A tryptophan in a loop of the target, a DUF4174 domain-containing protein from Phaeodactylibacter sp., was the landmark of this site. The second and third helices of a 73-residue minibinder met around it, and the third also lay along a target helix rich in lysine and arginine.

Target sequence: MKKYILFFSSLIMIKFVTAQNMESHLWQDRVILLFTASRQQANFQKQLLILTENPEEVTDRNLAVYTILPDGGQQPDGNALPATQAQAFYSTYGITPGIGFTFVLIGKDGTEKIRKDQPVSAGELFSLIDSMPMRKAEMKKAGRREKKKN

Starting binder: SRERARRALLRLLRFSPNGELGRSMARHIRRKDERGELDPLDFFDYAAGWLAEQGVPEAAYAEVRAEFERAMR

Co-folded model of the target and the binder:
Amino acid sequence: MKKYILFFSSLIMIKFVTAQNMESHLWQDRVILLFTASRQQANFQKQLLILTENPEEVTDRNLAVYTILPDGGQQPDGNALPATQAQAFYSTYGITPGIGFTFVLIGKDGTEKIRKDQPVSAGELFSLIDSMPMRKAEMKKAGRREKKKN
Amino acid sequence: SRERARRALLRLLRFSPNGELGRSMARHIRRKDERGELDPLDFFDYAAGWLAEQGVPEAAYAEVRAEFERAMR
């Protein structure tokens, strides 16, 4: 009985931690989760370069990027990701820690849109997002703002 | 009127096949409204885009769109 109570409490806590992270992004950000075995993993480094080379495109699409390693990682604001939060991400998304590289895109509604075990090119990523009806609505809003300025 | 436009916007969210996410969007809209940051047209387009991603055709809420458009005149 004690073991089952502790196990159940741990599962609730893990889901609560992941929900708090994702709650802050709902209806505001698209989230990229970069799960990597190490910071030196080749596919992770390729993906990170793709994102850092396209900063305006990333910002324009409200992309928030998490780096997730078995023992921690990095939040979108650059602060460290605590180990307990990293473990919650692995559990929530069903990814085995310490193996390879996984890219996950989460929409503004908190739902998973794509998952890849290889880098996603800039063209592929931005074309996918731009094809989404919510993104099209955002671009329509931007056009209205430009007309008001004129 | 602005009140009628807001009512139509909130009615639109009832077409979400996922009720919890529809309520989440409604809470988001109410927060924006409370802060004076709600532009009804921008949010109607945004919510309609979200419904399209959920597989809801525009025909399903055509009456709500018409009500909203009348309220915005």
């Amino acid at each position: 009985m004690k073991k089952y109570i502790l196990f159940f409490s741990s599962l609730i806590m893990i889901k609560f931690v992941t929900a708090q992270n994702m709650e802050s992004h709902l209806w505001q950000d698209r989230v990229i989760l970069l799960f990597t075995a190490s910071r030196q993993q080749a596919n992770f480094q390729k993906q990170l370069l793709i994102l850092t080379e396209n900063p305006e495109e990333v910002t324009d699409r409200n992309l928030a990027v998490y780096t997730i390693l078995p023992d921690g990682g990095q939040q979108p604001d650059g602060n460290a990701l605590p180990a307990t939060q990293a473990q919650a991400f692995y559990s929530t998304y069903g990814i085995t820690p310490g193996i390879g590289f996984t890219f996950v895109l989460i929409g503004k509604d908190g739902t998973e849109k794509i998952r890849k075990d290889q880098p996603v090119s800039a063209g592929e990523l931005f074309s996918l997002i731009d094809s989404m009806p919510m993104r099209k609505a955002e671009m329509k809003k931007a056009g209205r703002r430009e007309k008001k300025k004129n | 009127s602005r009140e009628r436009a807001r009512r139509a916007l909130l009615r639109l969210l009832r077409f979400s096949p996922n009720g919890e996410l529809g309520r989440s969007m409604a809470r988001h809209i109410r927060r924006k409204d409370e802060r004076g940051e709600l532009d009804p047209l921008d949010f109607f387009d945004y919510a309609a885009g979200w419904l399209a991603e959920q597989g809801v055709p525009e025909a399903a809420y055509a009456e709500v769109r018409a009500e909203f458009e009348r309220a915005m005149r």

All structures and binding effects described here were predicted by computation, and none was measured. Each variant was made from the reference, the best design up to that point.

## Variant 1

His28Phe + Tyr46Gln replaced a histidine lying against target Trp27 and a tyrosine that hydrogen-bonded to the Trp27 backbone and touched Lys108, Met134 and Glu138. Computed binding went up, and both substitutions were carried forward. Phe28 reached target Trp27 and Gln28, Gln46 retained Met134, and binder Asp42 gained a salt bridge to Lys141. Better nonpolar cover for the tryptophan may have helped, although neither substitution was tested alone.

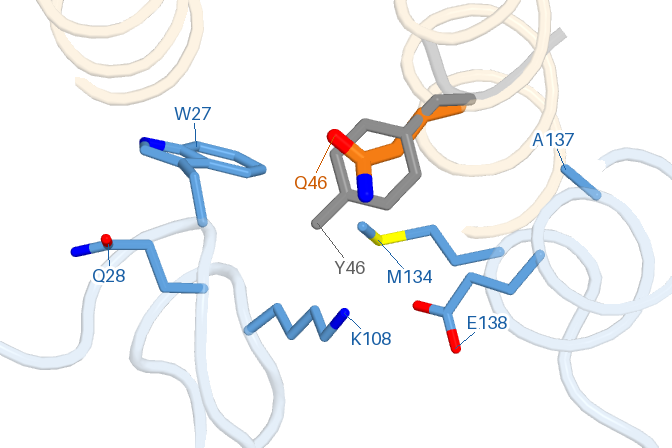
Tyr46Gln, with the old side chain gray, the new one orange, and target residues including Trp27, Met134 and Glu138 blue. The close-ups each come from a single predicted structure, whose polar contacts are dashed; only those that persist from model to model count as bonds in the text.

## Variant 2

Glu53Lys reversed the charge of a residue that paired with target Lys113, rested against Pro133 and Met134, and hydrogen-bonded to the Met134 backbone. The predicted loss was large, and the binder could not be placed reliably. Lysine probably repelled Lys113, and its side chain cannot accept a backbone hydrogen bond.

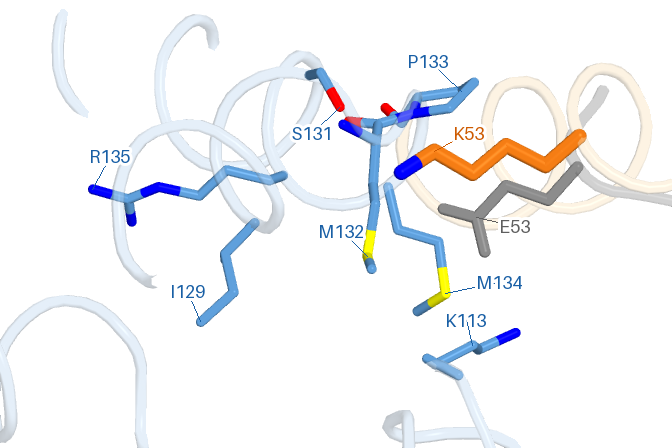
Glu53Lys overlaid on the reference pose, near target Lys113, Pro133 and Met134.

## Variant 3

Asp42Arg + Gln54Val exchanged an aspartate bridging target Lys141 and Arg144 and a glutamine grazing Asp109. Computed binding fell sharply. Arg42 still touched Lys141, but the salt bridges were gone, and Val54 made no lasting contact. A positive charge plausibly suited this spot on the basic helix poorly.

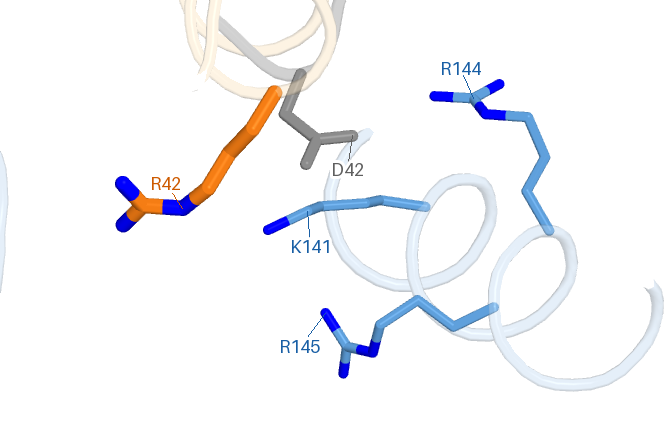
Asp42Arg beside target Lys141, Arg144 and Arg145.

## Variant 4

Ser24Leu + Asp45Tyr replaced a serine hydrogen-bonded to target Trp27 and an aspartate paired with Lys140 and Arg144. This variant was expected to be a much weaker binder. Leu24 only brushed target Glu23 and Leu26, Tyr45 leaned on Arg144, and the binder's contacts around Trp27 rearranged. Added bulk apparently could not replace the polar interactions.

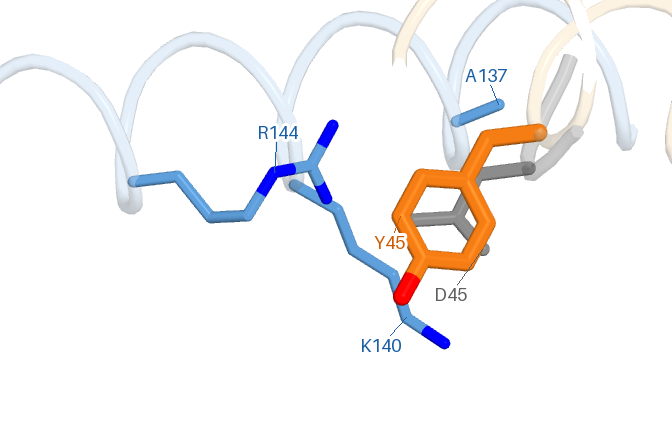
Asp45Tyr with target Ala137, Lys140 and Arg144.

## Variant 5

Met25Ile + Gln54Glu altered a methionine against target Trp27 and the glutamine near Asp109. The pair was predicted to be strongly deleterious, leaving no dependable binding geometry. Branched isoleucine may have fitted poorly, or the new carboxylate may have repelled Asp109.

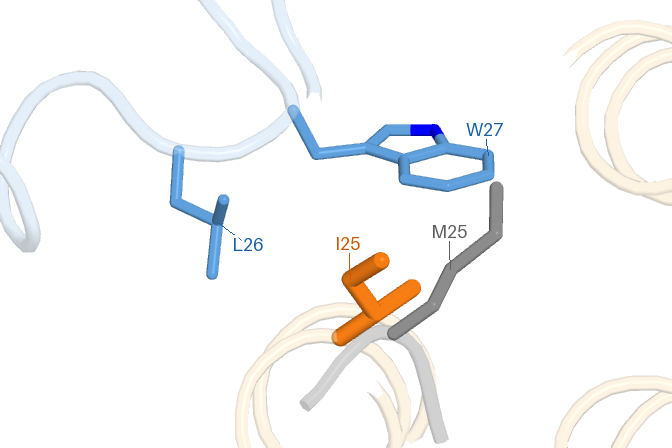
Met25Ile next to target Leu26 and Trp27.

## Variant 6

Glu53Arg put a long basic side chain where glutamate engaged target Lys113, Pro133 and Met134. Computed binding dropped steeply, and the binder's position became uncertain. Like lysine, arginine presumably brought an unsuitable charge and offered hydrogen-bond donors where an acceptor was needed.

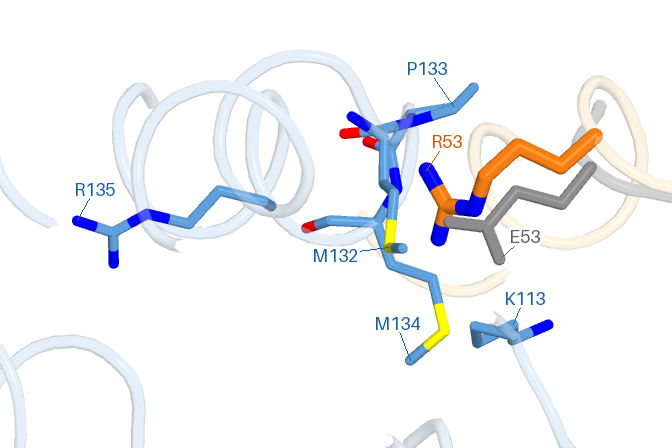
Glu53Arg superimposed on the reference pose, with target Lys113, Pro133 and Met134.

## Variant 7

Phe28Leu + Leu41Phe changed the ring against target Trp27 and Gln28 and the leucine against Arg144. A large predicted loss followed, with no well-defined complex. Losing an aromatic partner for Trp27 was one possible cause, and extra bulk at binder position 41 another.

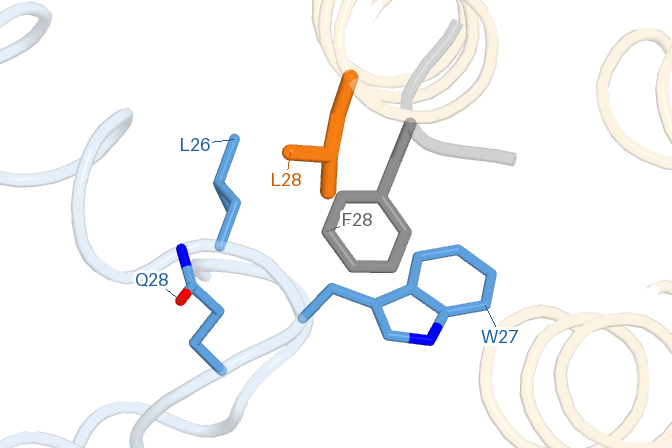
Phe28Leu beside target Leu26, Trp27 and Gln28.

## Variant 8

Glu53Leu made the binder's partner for target Lys113 and the Met134 backbone nonpolar. Computed binding went far down. Leu53 kept only Pro133, and binder Asp42, Gln46 and Ala52 lost interactions with Arg144, Met134 and Pro133, respectively. Since an uncharged residue also fared badly, the carboxylate itself seemed to matter, beyond simply avoiding repulsion.

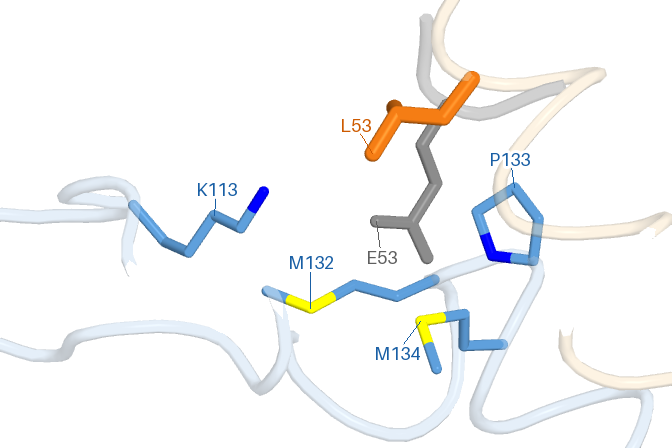
Glu53Leu among target Lys113, Pro133 and Met134.

## Variant 9

Met25Val + Asp45Glu shortened a side chain touching target Trp27 and lengthened the acid bridging Lys140 and Arg144. The combination was predicted to be highly deleterious. Val25 contacted target Leu26 and Trp27, but binder Ser24 lost its hydrogen bond, and Glu45 merely skimmed Ala137 and Lys140. The salt bridges vanished although the charge was conserved, suggesting that they depended on precise geometry.

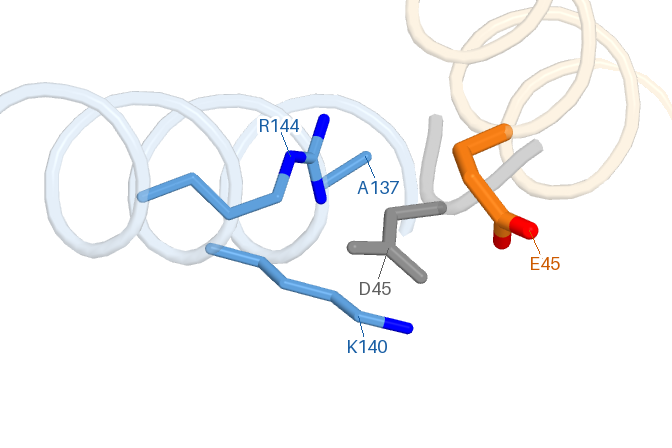
Asp45Glu near target Ala137, Lys140 and Arg144.

## Variant 10

Asp45Glu + Glu53Arg changed both the acid paired with target Lys140 and Arg144 and the one paired with Lys113. The predicted loss was severe, and no trustworthy pose emerged. Glu53Arg had done similar harm alone and could have accounted for it.

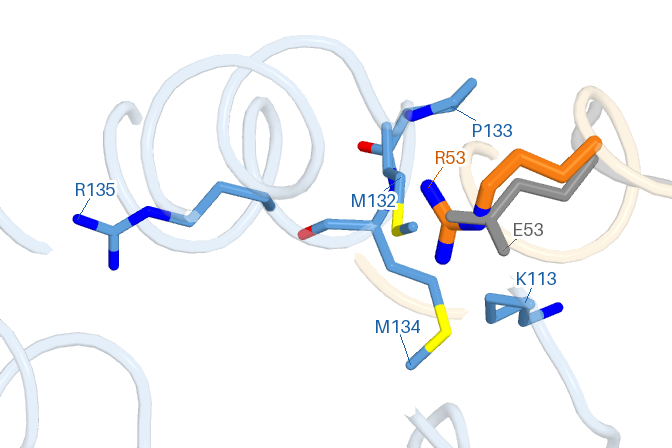
Glu53Arg laid onto the reference pose, beside target Lys113, Pro133 and Met134.

## Variant 11

Trp50Tyr shrank a ring that contacted target Trp27, Asp109 and Met134 and hydrogen-bonded to Asp109. The substitution was predicted to be beneficial and entered the reference. Tyr50 kept those neighbours without the hydrogen bond, while binder Gln46 loosened from Met134 and Glu53 sat near the like-charged Asp109. These contacts did not explain the gain, though the smaller ring may have fitted more easily.

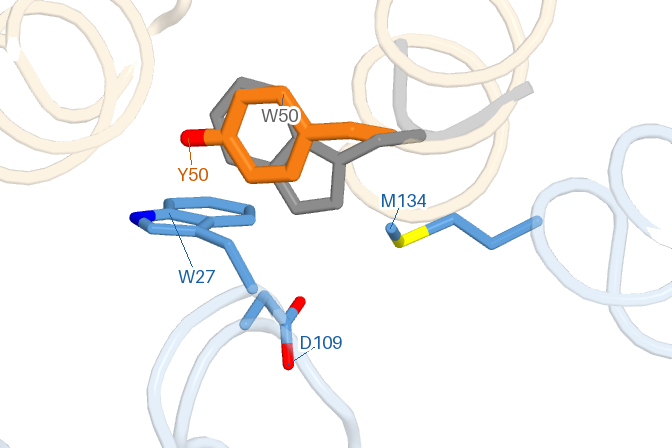
Trp50Tyr with target Trp27, Asp109 and Met134.

## Variant 12

Ser24Asp introduced a charge where serine touched and hydrogen-bonded to target Trp27. Computed binding went down markedly. Asp24 made only glancing contact with Leu26 and Trp27, although binder Gln46 gained a hydrogen bond to the Trp27 backbone. Together with Ser24Leu, this suggested a preference for a small, neutral hydroxyl.

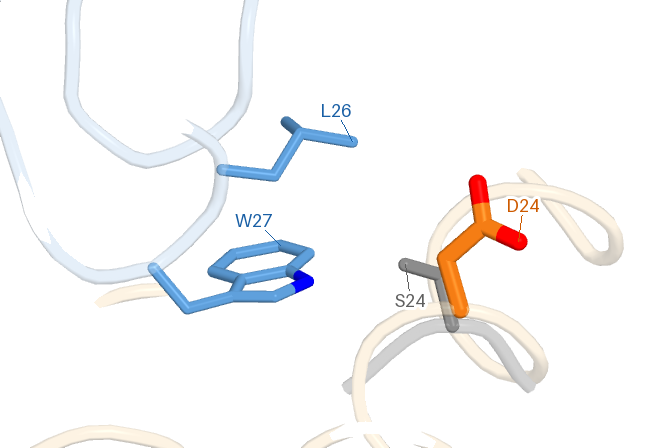
Ser24Asp next to target Leu26 and Trp27.

## Variant 13

Met25Lys + Gln46Tyr replaced the methionine on target Trp27 and restored tyrosine where glutamine lightly met Met134, Ala137 and Glu138. The result was expected to be a far weaker binder. Lys25 still lay against Trp27 and Tyr46 reached Met134 and Glu138, but binder Ser24 lost its packing against Trp27. Partly burying the lysine's charge was a likely cost, though the tyrosine may have contributed.

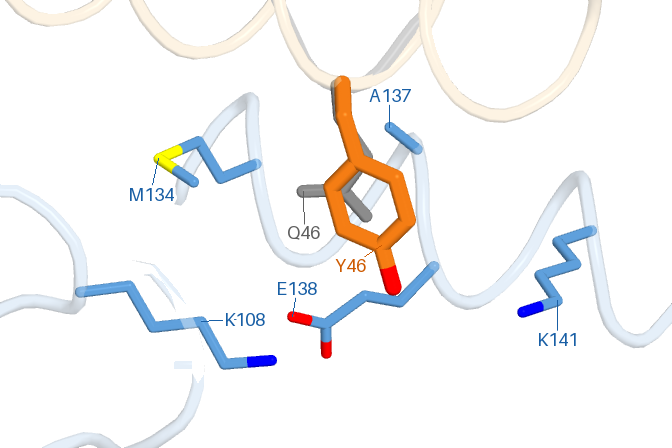
Gln46Tyr near target Lys108, Met134 and Glu138.

## Variant 14

Phe28His + Tyr50Arg made both rings beside target Trp27 into more polar side chains; the first had also touched Gln28, and the second Asp109 and Met134. Computed binding fell heavily, with no reliable placement. Histidine had been compatible with the starting pose, which cast suspicion on arginine between Trp27 and Met134 without isolating it.

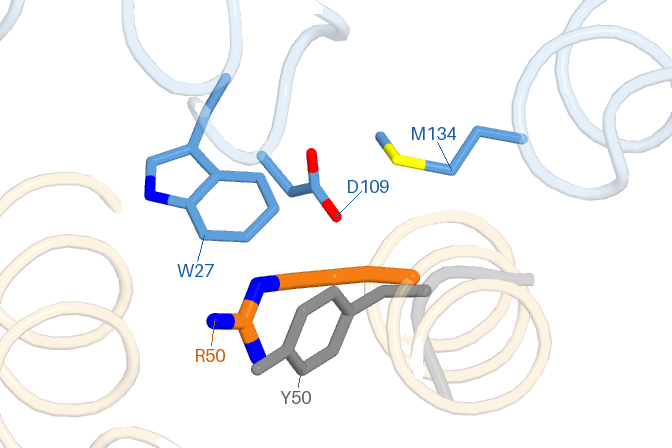
Tyr50Arg with target Trp27, Asp109 and Met134.

## Variant 15

Asp42Glu + Tyr50Ala extended the acid that touched target Lys141 and paired with Arg144, and removed the ring contacting Trp27, Asp109 and Met134. This brought a large predicted loss. Glu42 paired with Lys141 instead, and Ala50 kept Trp27 and Met134 but lost Asp109. The redirected salt bridge, thinner packing or both could have been responsible.

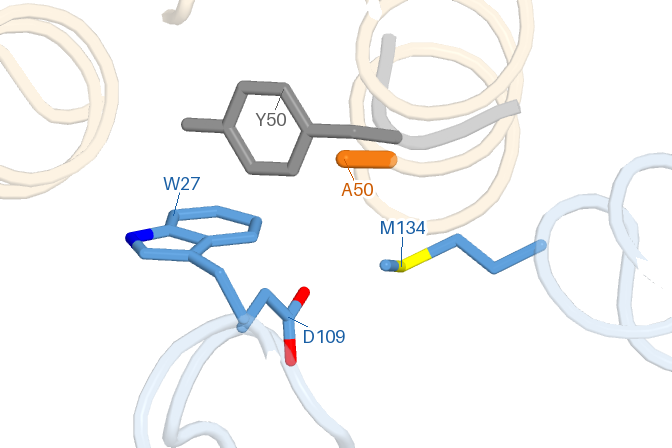
Tyr50Ala beside target Trp27, Asp109 and Met134.

## Variant 16

Leu41Arg + Phe43Asn replaced a leucine resting on target Arg144 and a phenylalanine with no consistent target partner. Computed binding rose, making this the reference. Arg41 still lay along Arg144 despite their like charges, Asn43 stayed out of the interface, and binder Gln46 gained a hydrogen bond to the Trp27 backbone. The benefit may have been indirect, since the substituted residues' own contacts offered no explanation.

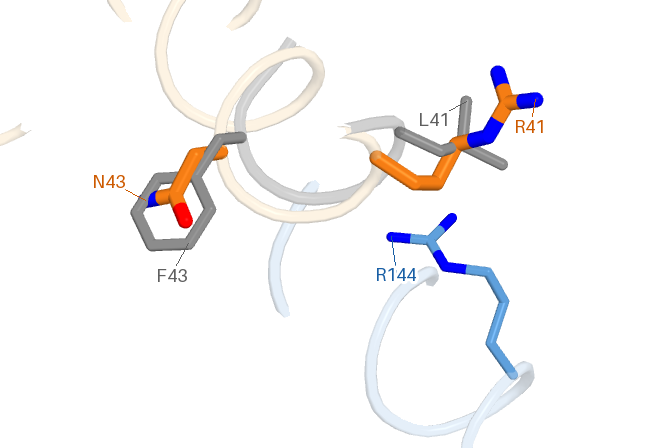
Leu41Arg + Phe43Asn with target Arg144.

## Variant 17

Phe28Asp + Glu53Lys put an acid in place of the ring on target Trp27 and Gln28, and a base in place of the glutamate on Pro133 and Met134. The pair was predicted to be severely deleterious, and the complex was poorly defined. Glu53Lys alone had been damaging, so the aspartate's share remained unknown.

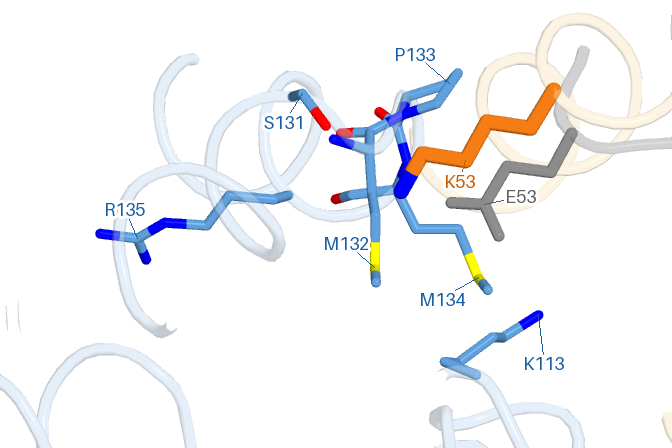
Glu53Lys overlaid on the reference pose, with target Lys113, Pro133 and Met134.

## Variant 18

Phe28Tyr + Tyr50Gly added a hydroxyl to the ring on target Trp27 and Gln28 and deleted the side chain meeting Trp27, Asp109 and Met134. Computed binding went down. Tyr28 preserved its contacts, Gly50 scarcely reached Met134, and binder Asp39 lost a salt bridge to Arg145. Lost packing at position 50 was the likelier cause, although the penalty was milder than for Asp42Glu + Tyr50Ala.

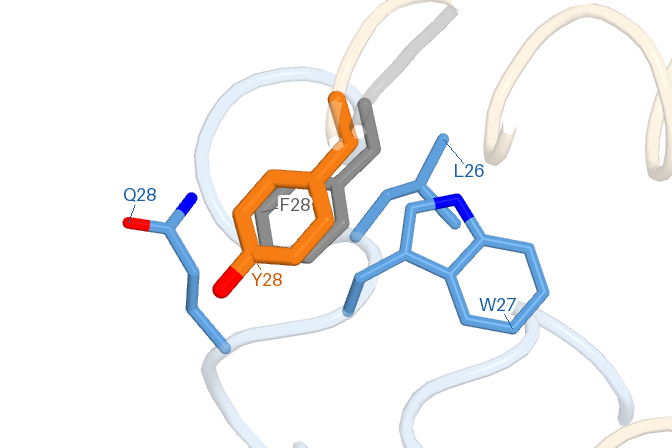
Phe28Tyr beside target Leu26, Trp27 and Gln28.

## The final design and what the target favors

The best design was variant 16, carrying His28Phe + Leu41Arg + Phe43Asn + Tyr46Gln + Trp50Tyr. It was expected to be a much stronger binder than the start, and its interface was modelled with confidence.

Final binder: SRERARRALLRLLRFSPNGELGRSMARFIRRKDERGELDPRDNFDQAAGYLAEQGVPEAAYAEVRAEFERAMR

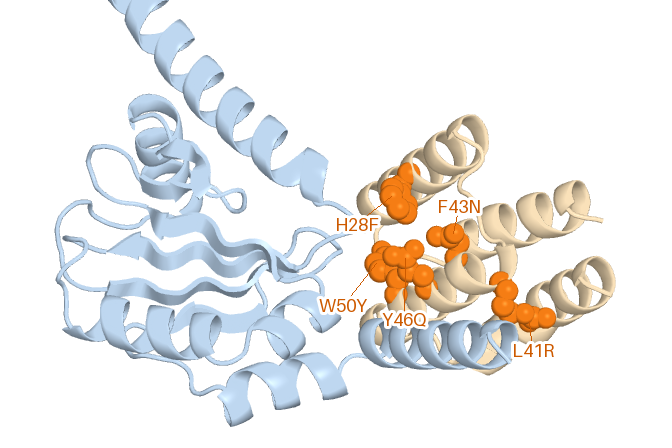
The final complex, with the target pale blue, the binder pale orange, and side chains that differ from the start as orange spheres.

The predictions favored an uncharged cradle for target Trp27, built from a small hydroxyl at binder position 24, a flexible methionine at 25 and aromatic rings at 28 and 50. At 50, tyrosine was preferred to tryptophan. Binder Gln46 added a hydrogen bond to the tryptophan's backbone, but like Phe28, Arg41 and Asn43, it arrived in a pair and earned no separate credit.

Along the target's basic helix, the predictions favored aspartates at binder positions 42 and 45, supported by Asp39, to meet Lys140, Arg144 and Arg145. The clearest preference was for glutamate at 53, hydrogen-bonded to the backbone of target Met134. The changes to avoid, on this evidence, were basic or nonpolar residues at 53 and new charges around Trp27. Paired substitutions also argued, less firmly, against removing the ring at 50 or replacing the aspartates at 42 and 45, even with glutamate.